Student: We start with a 122-residue nanobody, and its target is an HPt domain-containing protein from Chloroflexota.

Target: MEEQAIIDMPTYNELKELMGADFAVELIDTYNIETGALIEQLGQALTSGDVAVFGRCAHSIKSSSASLGALALSQQARELEMMGKANDLTGAGQKVEKLETDFLLVKQFLEELRNEP

Starting design: QVQLQESGGGLVQAGGSLRLSCAASGTIEDIIGAGWYRQAPGKEREFVATIFIGVLAFYADSVKGRFTISRDNAKNTVYLQMNSLKPEDTAVYYCAVLQINEGGGVPFEWYWGQGTQVTVSS

How does the nanobody sit on the target?

Tutor: The prediction cannot place it reliably. All structures and binding outcomes here are computed, so none should be taken as an experimental measurement. Numbering runs sequentially along each chain, without an antibody scheme, and every swap is in the binder.

Student: What would you expect from Ile100Leu and Phe108Val, both in CDR3?

Tutor: Expect much stronger binding. A defined pose appears, with Leu100 against the target's Lys62 and Ala66, and Val108 against its Thr11 and Ala66. Compact nonpolar side chains may suit the surface around that small alanine, though neither swap can be credited alone. This becomes the working design.

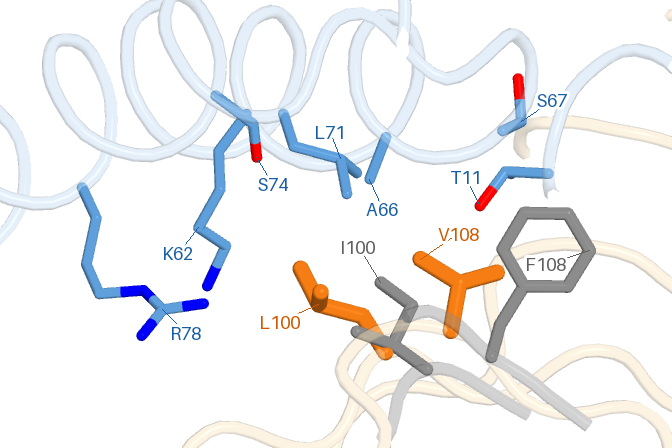
Ile100Leu and Phe108Val near target Thr11, Lys62 and Ala66, with old side chains gray, new ones orange and target residues blue. Each close-up shows one of several predicted models, with close polar atoms joined by dashes; the text follows the consensus of the predictions, so the two can differ.

Student: Can Ile32Tyr in CDR1, with Leu98Gln in CDR3, be regarded as beneficial?

Tutor: No, the pair is predicted to be detrimental, and we drop it. Ile32 covers target Ser63, Ala66 and Ser67, whereas tyrosine reaches only Ser63. Gln98 adds hydrogen bonding to target Ser67, which leucine merely touches. But binder Leu100 leaves Ala66, and binder Glu102 loses its salt bridge to target Lys62 and its contact with Arg78. Perhaps the ring is too bulky here.

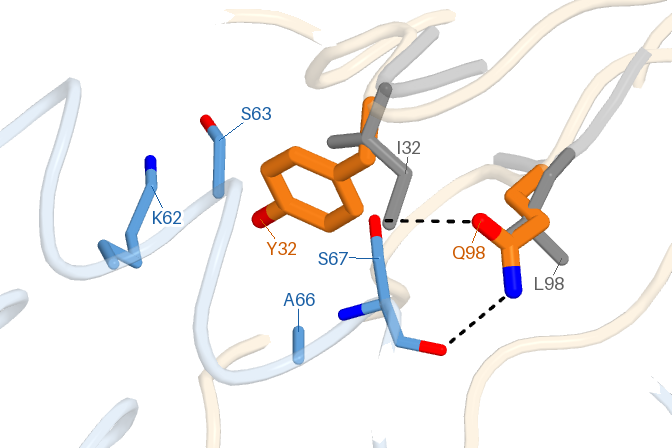
Ile32Tyr and Leu98Gln with target Ser63, Ala66 and Ser67.

Student: How would binding shift with Ile53Glu and Leu56Phe in CDR2?

Tutor: It would probably strengthen, so both are kept. Like isoleucine, Glu53 rests on target Ser63, but it also hydrogen-bonds to His59 and, through backbone, to Ser64. A polar residue plausibly suits that polar patch. Phe56 gives up leucine's contact with target Thr30 and just grazes Glu34, while binder Phe58 gains target Met19.

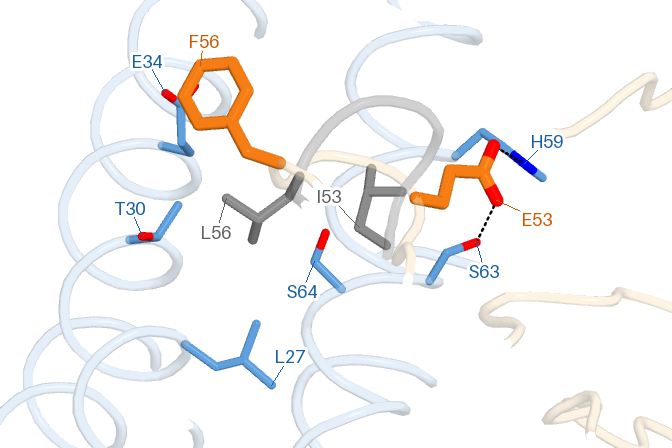
Ile53Glu and Leu56Phe with target Thr30, Glu34, His59, Ser63 and Ser64.

Student: Where does Ile32Leu with Leu98Arg stand relative to the working design?

Tutor: Behind it in predicted binding, so we set it aside. Leu32 keeps target Ser63 and Ala66 but loses Ser67. Arg98 goes from leucine's simple contact with Ser67 to hydrogen bonds with the target backbone there and at Thr11, and leans on Leu15. Binder Thr50 and Trp110 gain contacts too, so the contacts do not readily explain the decline.

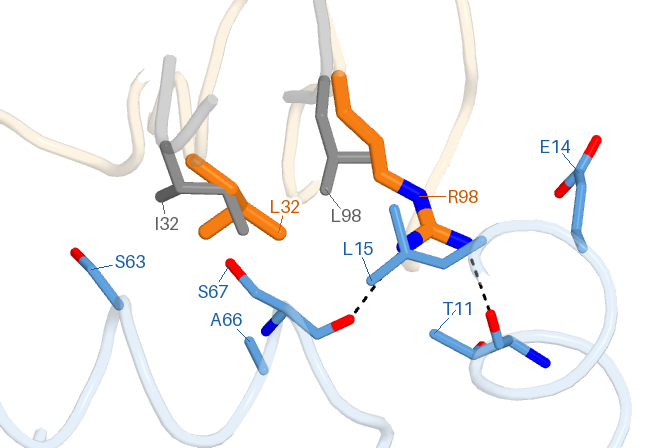
Ile32Leu and Leu98Arg with target Thr11, Leu15, Ser63, Ala66 and Ser67.

Student: Should Phe58Leu in CDR2, with Val106Tyr in CDR3, be considered a downgrade?

Tutor: No, the model makes it essentially a lateral move. Leu58 meets target Met19, Glu26 and Leu27, as phenylalanine does. Tyr106 reaches target Ser74, Gln75 and Arg78, where valine has no lasting contact, yet no net benefit follows. Neither swap is adopted.

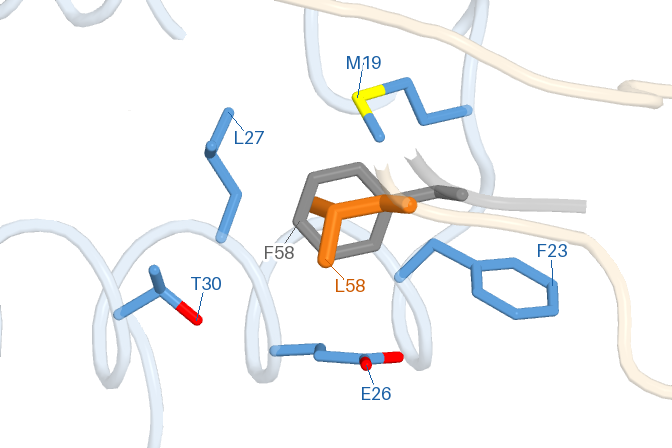
Phe58Leu with target Met19, Glu26 and Leu27.

Student: If the binder carried Val55Gly in CDR2, would binding get stronger?

Tutor: Yes, it is predicted to, and the swap stays. Valine lies against target Leu27 and Thr30, while glycine makes no persistent contact. Lost contact cannot itself explain a gain. Glycine may relieve crowding or let the loop bend more comfortably.

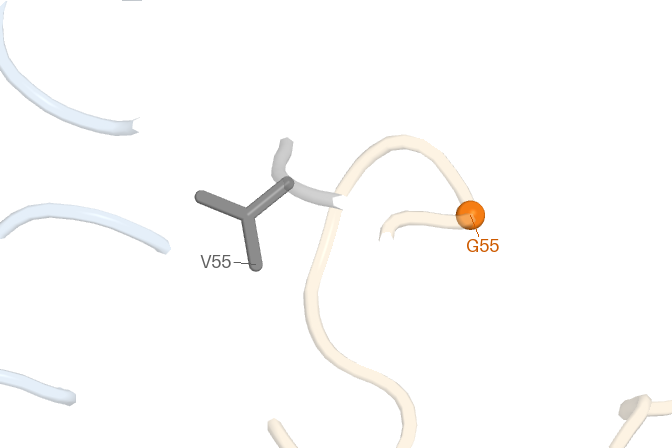
Val55Gly, with the old binder laid onto the new pose and no target residue near enough to draw.

Student: With Gly55 in place, what would you expect from Phe58Leu and Val106Tyr?

Tutor: Expect weaker binding, so both are left out. Phe58 now spans target Met19, Phe23, Glu26 and Leu27, and leucine holds only Met19 and Glu26. Neither residue at binder position 106 settles on the target, and binder Glu53 switches from target Ser60 to His59. The ring at 58 may matter more now that it reaches Phe23.

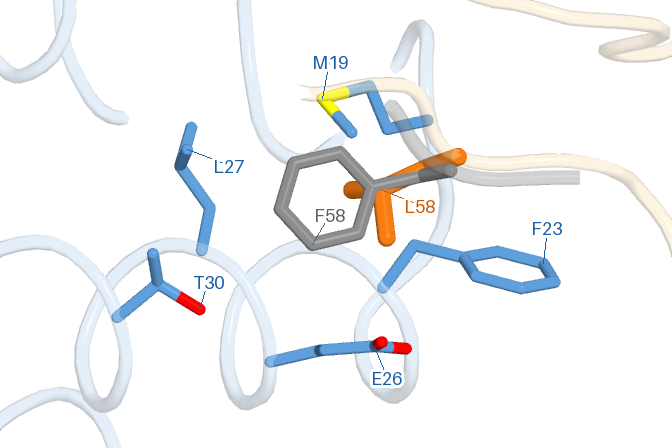
Phe58Leu with target Met19, Phe23, Glu26 and Leu27.

Student: Are Leu98Arg, Asn101Leu and Trp110Leu, all in CDR3, beneficial together?

Tutor: Yes, according to the prediction, and all are carried forward. Where Leu98 only touches target Ser67, arginine bonds to the backbone of Thr11 and Ser67, lies along Leu15 and forms a salt bridge with Glu14. Leu110 retains tryptophan's contacts with target Glu14 and Leu18, and position 101 stays unengaged. Binder Glu53 again trades target Ser60 for His59, and binder Glu102 loses its bridge to Lys62.

The Glu14 bridge is absent in the earlier arginine variant. A smaller residue at 110 might make room for it, but these swaps are not separated.

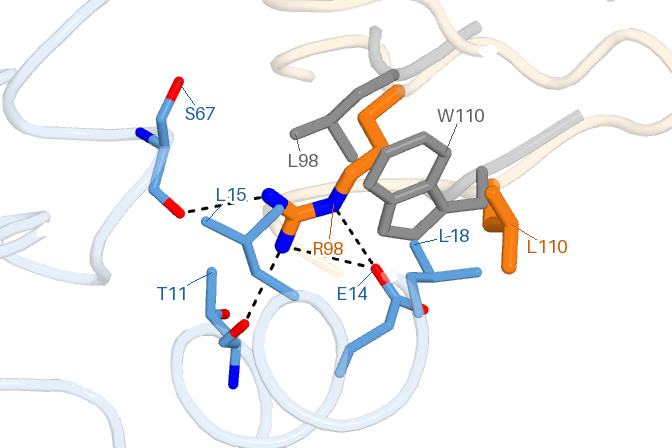
Leu98Arg and Trp110Leu with target Thr11, Glu14, Leu15, Leu18 and Ser67.

Student: How would binding shift with Phe56Leu and Arg98Trp?

Tutor: It would likely weaken sharply, and we discard them. Tryptophan touches only target Leu18, giving up arginine's salt bridge, backbone bonds and Leu15 contact. Leu56 keeps target Thr30 but loses Glu34, and binder Thr50 leaves target Met19. Losing arginine's charge and reach is a plausible cause, though Leu56 may contribute.

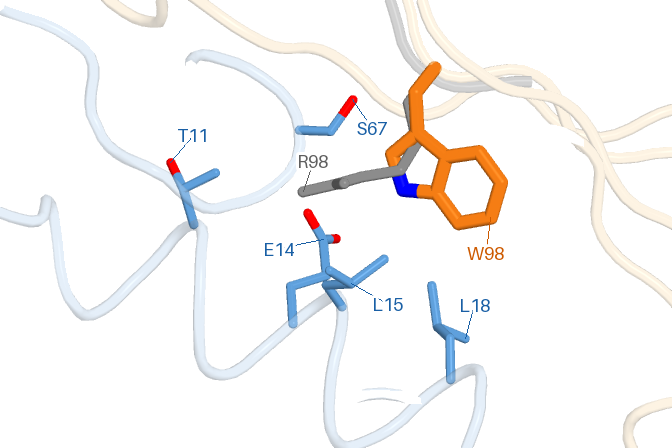
Arg98Trp with target Thr11, Glu14, Leu15, Leu18 and Ser67.

Student: Where does Ile32Met, with Phe52His in CDR2, stand?

Tutor: Behind the working design in the model, so it is not kept. Methionine preserves isoleucine's contacts. Phe52 lies against target Leu15, Met19, Leu27 and Ser67, while histidine retains only Met19 and Leu27. Binder Tyr37 gains a bond to the backbone of target Leu18, but binder Thr50 loses Met19. A smaller, more polar ring probably suits this greasy patch less well, although methionine could share the blame.

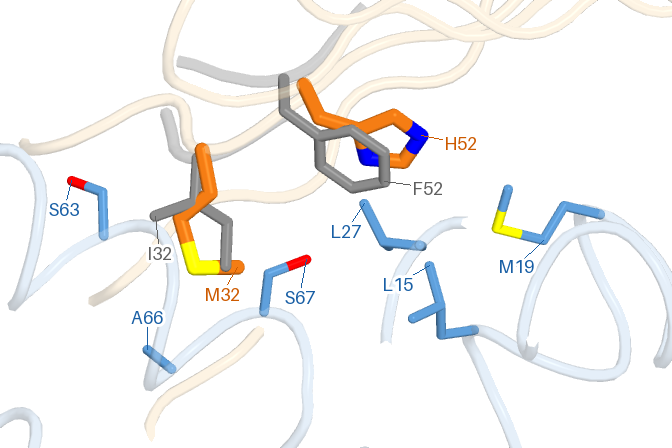
Ile32Met and Phe52His with target Leu15, Met19, Leu27, Ser63, Ala66 and Ser67.

Student: Is Glu53Lys a downgrade?

Tutor: Yes, a predicted downgrade, so glutamate stays. Lysine still hydrogen-bonds to target His59 and touches Ser63. It even adds packing with His59, and binder Val108 gains target Ala66. The contacts do not explain the loss, but a positive charge may be unwelcome near the target's His59 and Lys62.

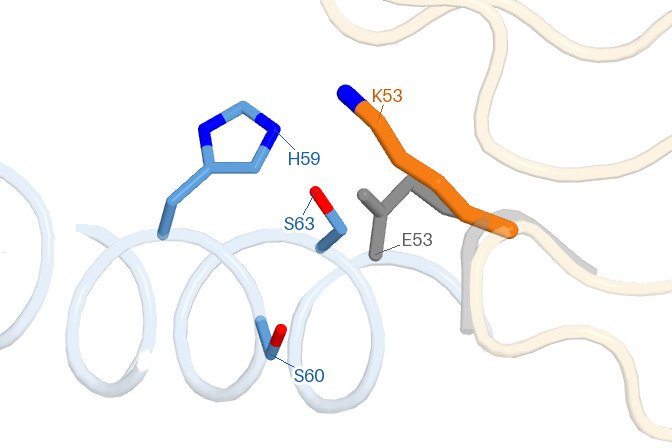
Glu53Lys with target His59, Ser60 and Ser63.

Student: Would Ile32Glu make binding stronger?

Tutor: No, it is expected to weaken instead, and Ile32 remains. Glutamate hydrogen-bonds to target Ser67 but abandons Ser63 and Ala66. Among other shifts, binder Arg98 and Val108 both lose target Thr11. The new bond probably cannot repay placing a charge where a nonpolar side chain sits snugly.

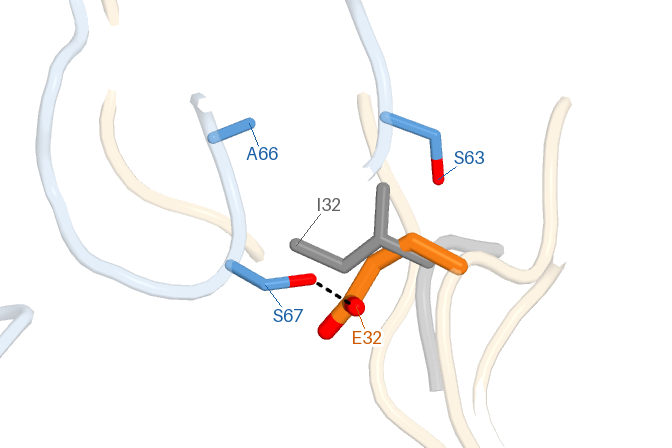
Ile32Glu with target Ser63, Ala66 and Ser67.

Student: What would you expect from Ile32Leu and Arg98Val, with Thr50Leu in CDR2?

Tutor: Expect far weaker binding, so none is retained. The binder can no longer be placed reliably, leaving no new contacts to read. Valine is too short and nonpolar to copy Arg98's bonds, and leucine might crowd the spot where Thr50 meets target Met19. We cannot tell which swap matters most.

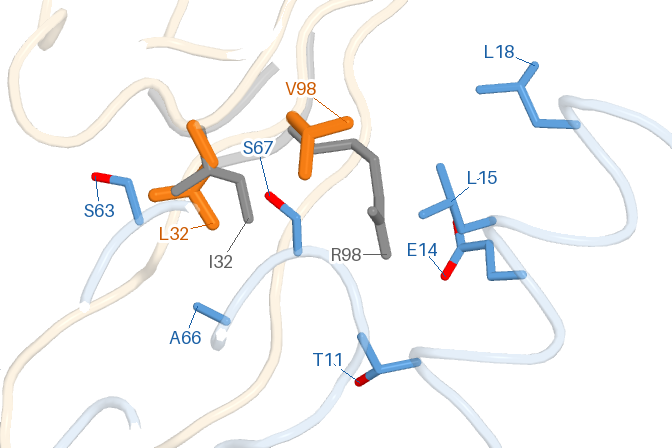
Ile32Leu and Arg98Val with target Thr11, Glu14, Leu15, Ser63, Ala66 and Ser67.

Student: Can Val106Tyr with Glu109Lys, in CDR3, be regarded as beneficial?

Tutor: No, the pair looks inconsequential in the prediction, and we pass it over. Unlike valine, Tyr106 touches target Pro10 and hydrogen-bonds to its backbone. Position 109 stays clear of the target with either charge, which may be why the reversal is tolerated.

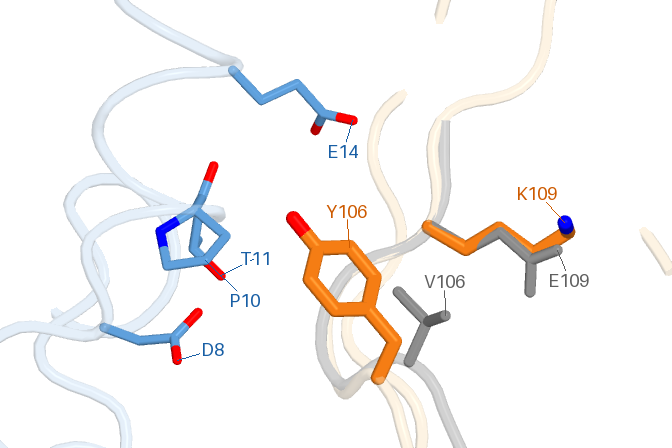
Val106Tyr and Glu109Lys with target Asp8, Pro10, Thr11 and Glu14.

Student: How would binding shift with Val106Tyr alone?

Tutor: It would probably not shift, so valine stays. This time tyrosine lies against target Leu71, Ser74, Gln75 and Arg78, hydrogen-bonding to Ser74. Binder Glu102 regains its bridge to target Lys62, but binder Pro107 loses Leu71 and Glu53 loses its His59 bond. Tyrosine's changing partners across variants suggest it has no fixed home.

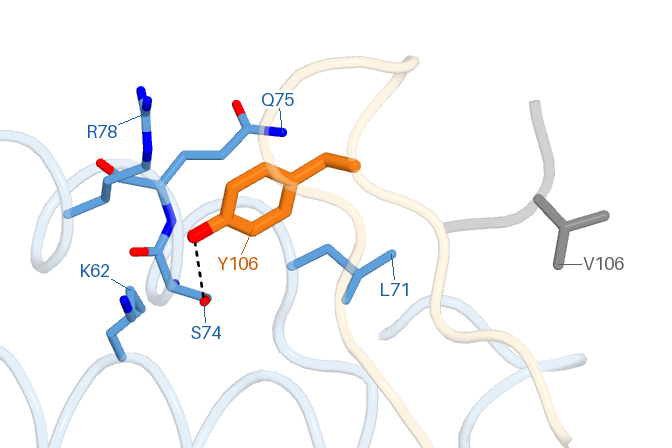
Val106Tyr near target Leu71, Ser74, Gln75 and Arg78, with the old binder laid onto the new pose.

Student: Where does Ile28Thr with Ile32Leu, both in CDR1, stand?

Tutor: Level with the working design in predicted binding, and we leave them out. Position 28 has no regular target partner either way. Leu32 again keeps target Ser63 and Ala66 without Ser67, while binder Arg98 gains target Leu18. Leucine seems tolerable here, so we should not blame it alone for the earlier losses.

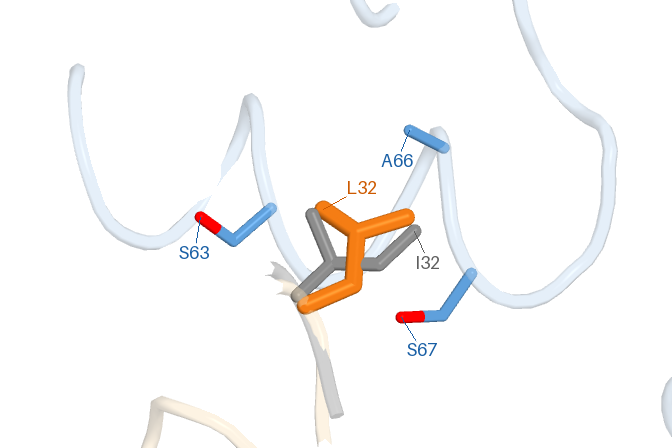
Ile32Leu with target Ser63, Ala66 and Ser67.

Student: Should Pro107His with Val108Gln, in CDR3, be considered a downgrade?

Tutor: Yes, a large one in the model, so neither is kept. Histidine loses proline's contact with target Leu71. Gln108 exchanges valine's contact with target Thr11 for a bond to the backbone of Ala66. Binder Arg98 also loses Thr11 and Leu15, and binder Phe58 loses target Phe23. Rigid proline and compact valine may hold CDR3 in a shape the wider interface depends on.

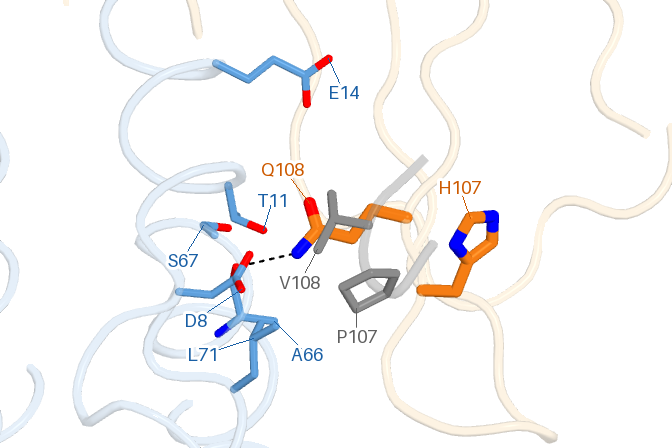
Pro107His and Val108Gln with target Thr11, Ala66 and Leu71.

Student: Which design is best overall?

Tutor: The one combining Ile53Glu, Val55Gly, Leu56Phe, Leu98Arg, Ile100Leu, Asn101Leu, Phe108Val and Trp110Leu. It has a confidently modelled interface and is predicted to bind far better than the start.

Final design: QVQLQESGGGLVQAGGSLRLSCAASGTIEDIIGAGWYRQAPGKEREFVATIFEGGFAFYADSVKGRFTISRDNAKNTVYLQMNSLKPEDTAVYYCAVRQLLEGGGVPVELYWGQGTQVTVSS

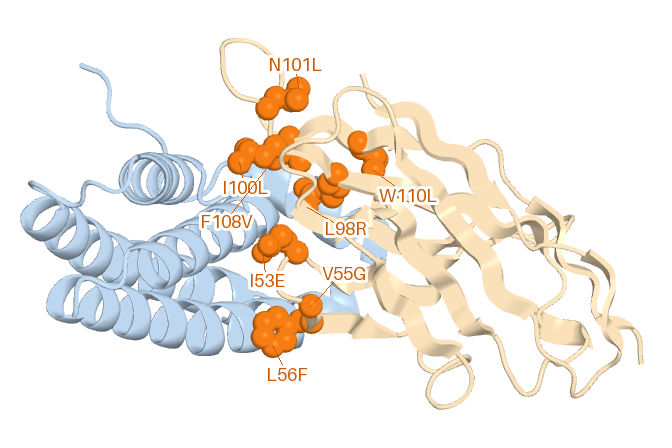
The whole final complex, with the target pale blue, the binder pale orange and side chains that differ from the start as orange spheres.

Student: So what does this target want from a binder?

Tutor: The predictions favor nonpolar cover over the target's helical patch of Leu15, Leu18, Met19, Phe23 and Leu27. The binder supplies it with Phe52, Phe58 and Leu110, supported by framework Tyr37, Phe47 and Trp112. They also favor modest aliphatic side chains at binder positions 32, 100 and 108, around target Ser63, Ala66, Ser67 and Thr11, with Pro107 against Leu71.

The favored charges complement their surroundings: binder Arg98 reaches target Glu14 and nearby backbone, Glu53 meets His59, Asp30 pairs with Lys62, and Glu102 with Arg78. Glycine is preferred to valine at binder position 55.

In the binder, the clearest things to avoid are glutamate at 32 and lysine at 53. The predictions also disfavor replacing Phe52, Arg98 or the Pro107 and Val108 pair, though that evidence comes from combined swaps. Extra contacts from tyrosine at 106 bring no predicted gain.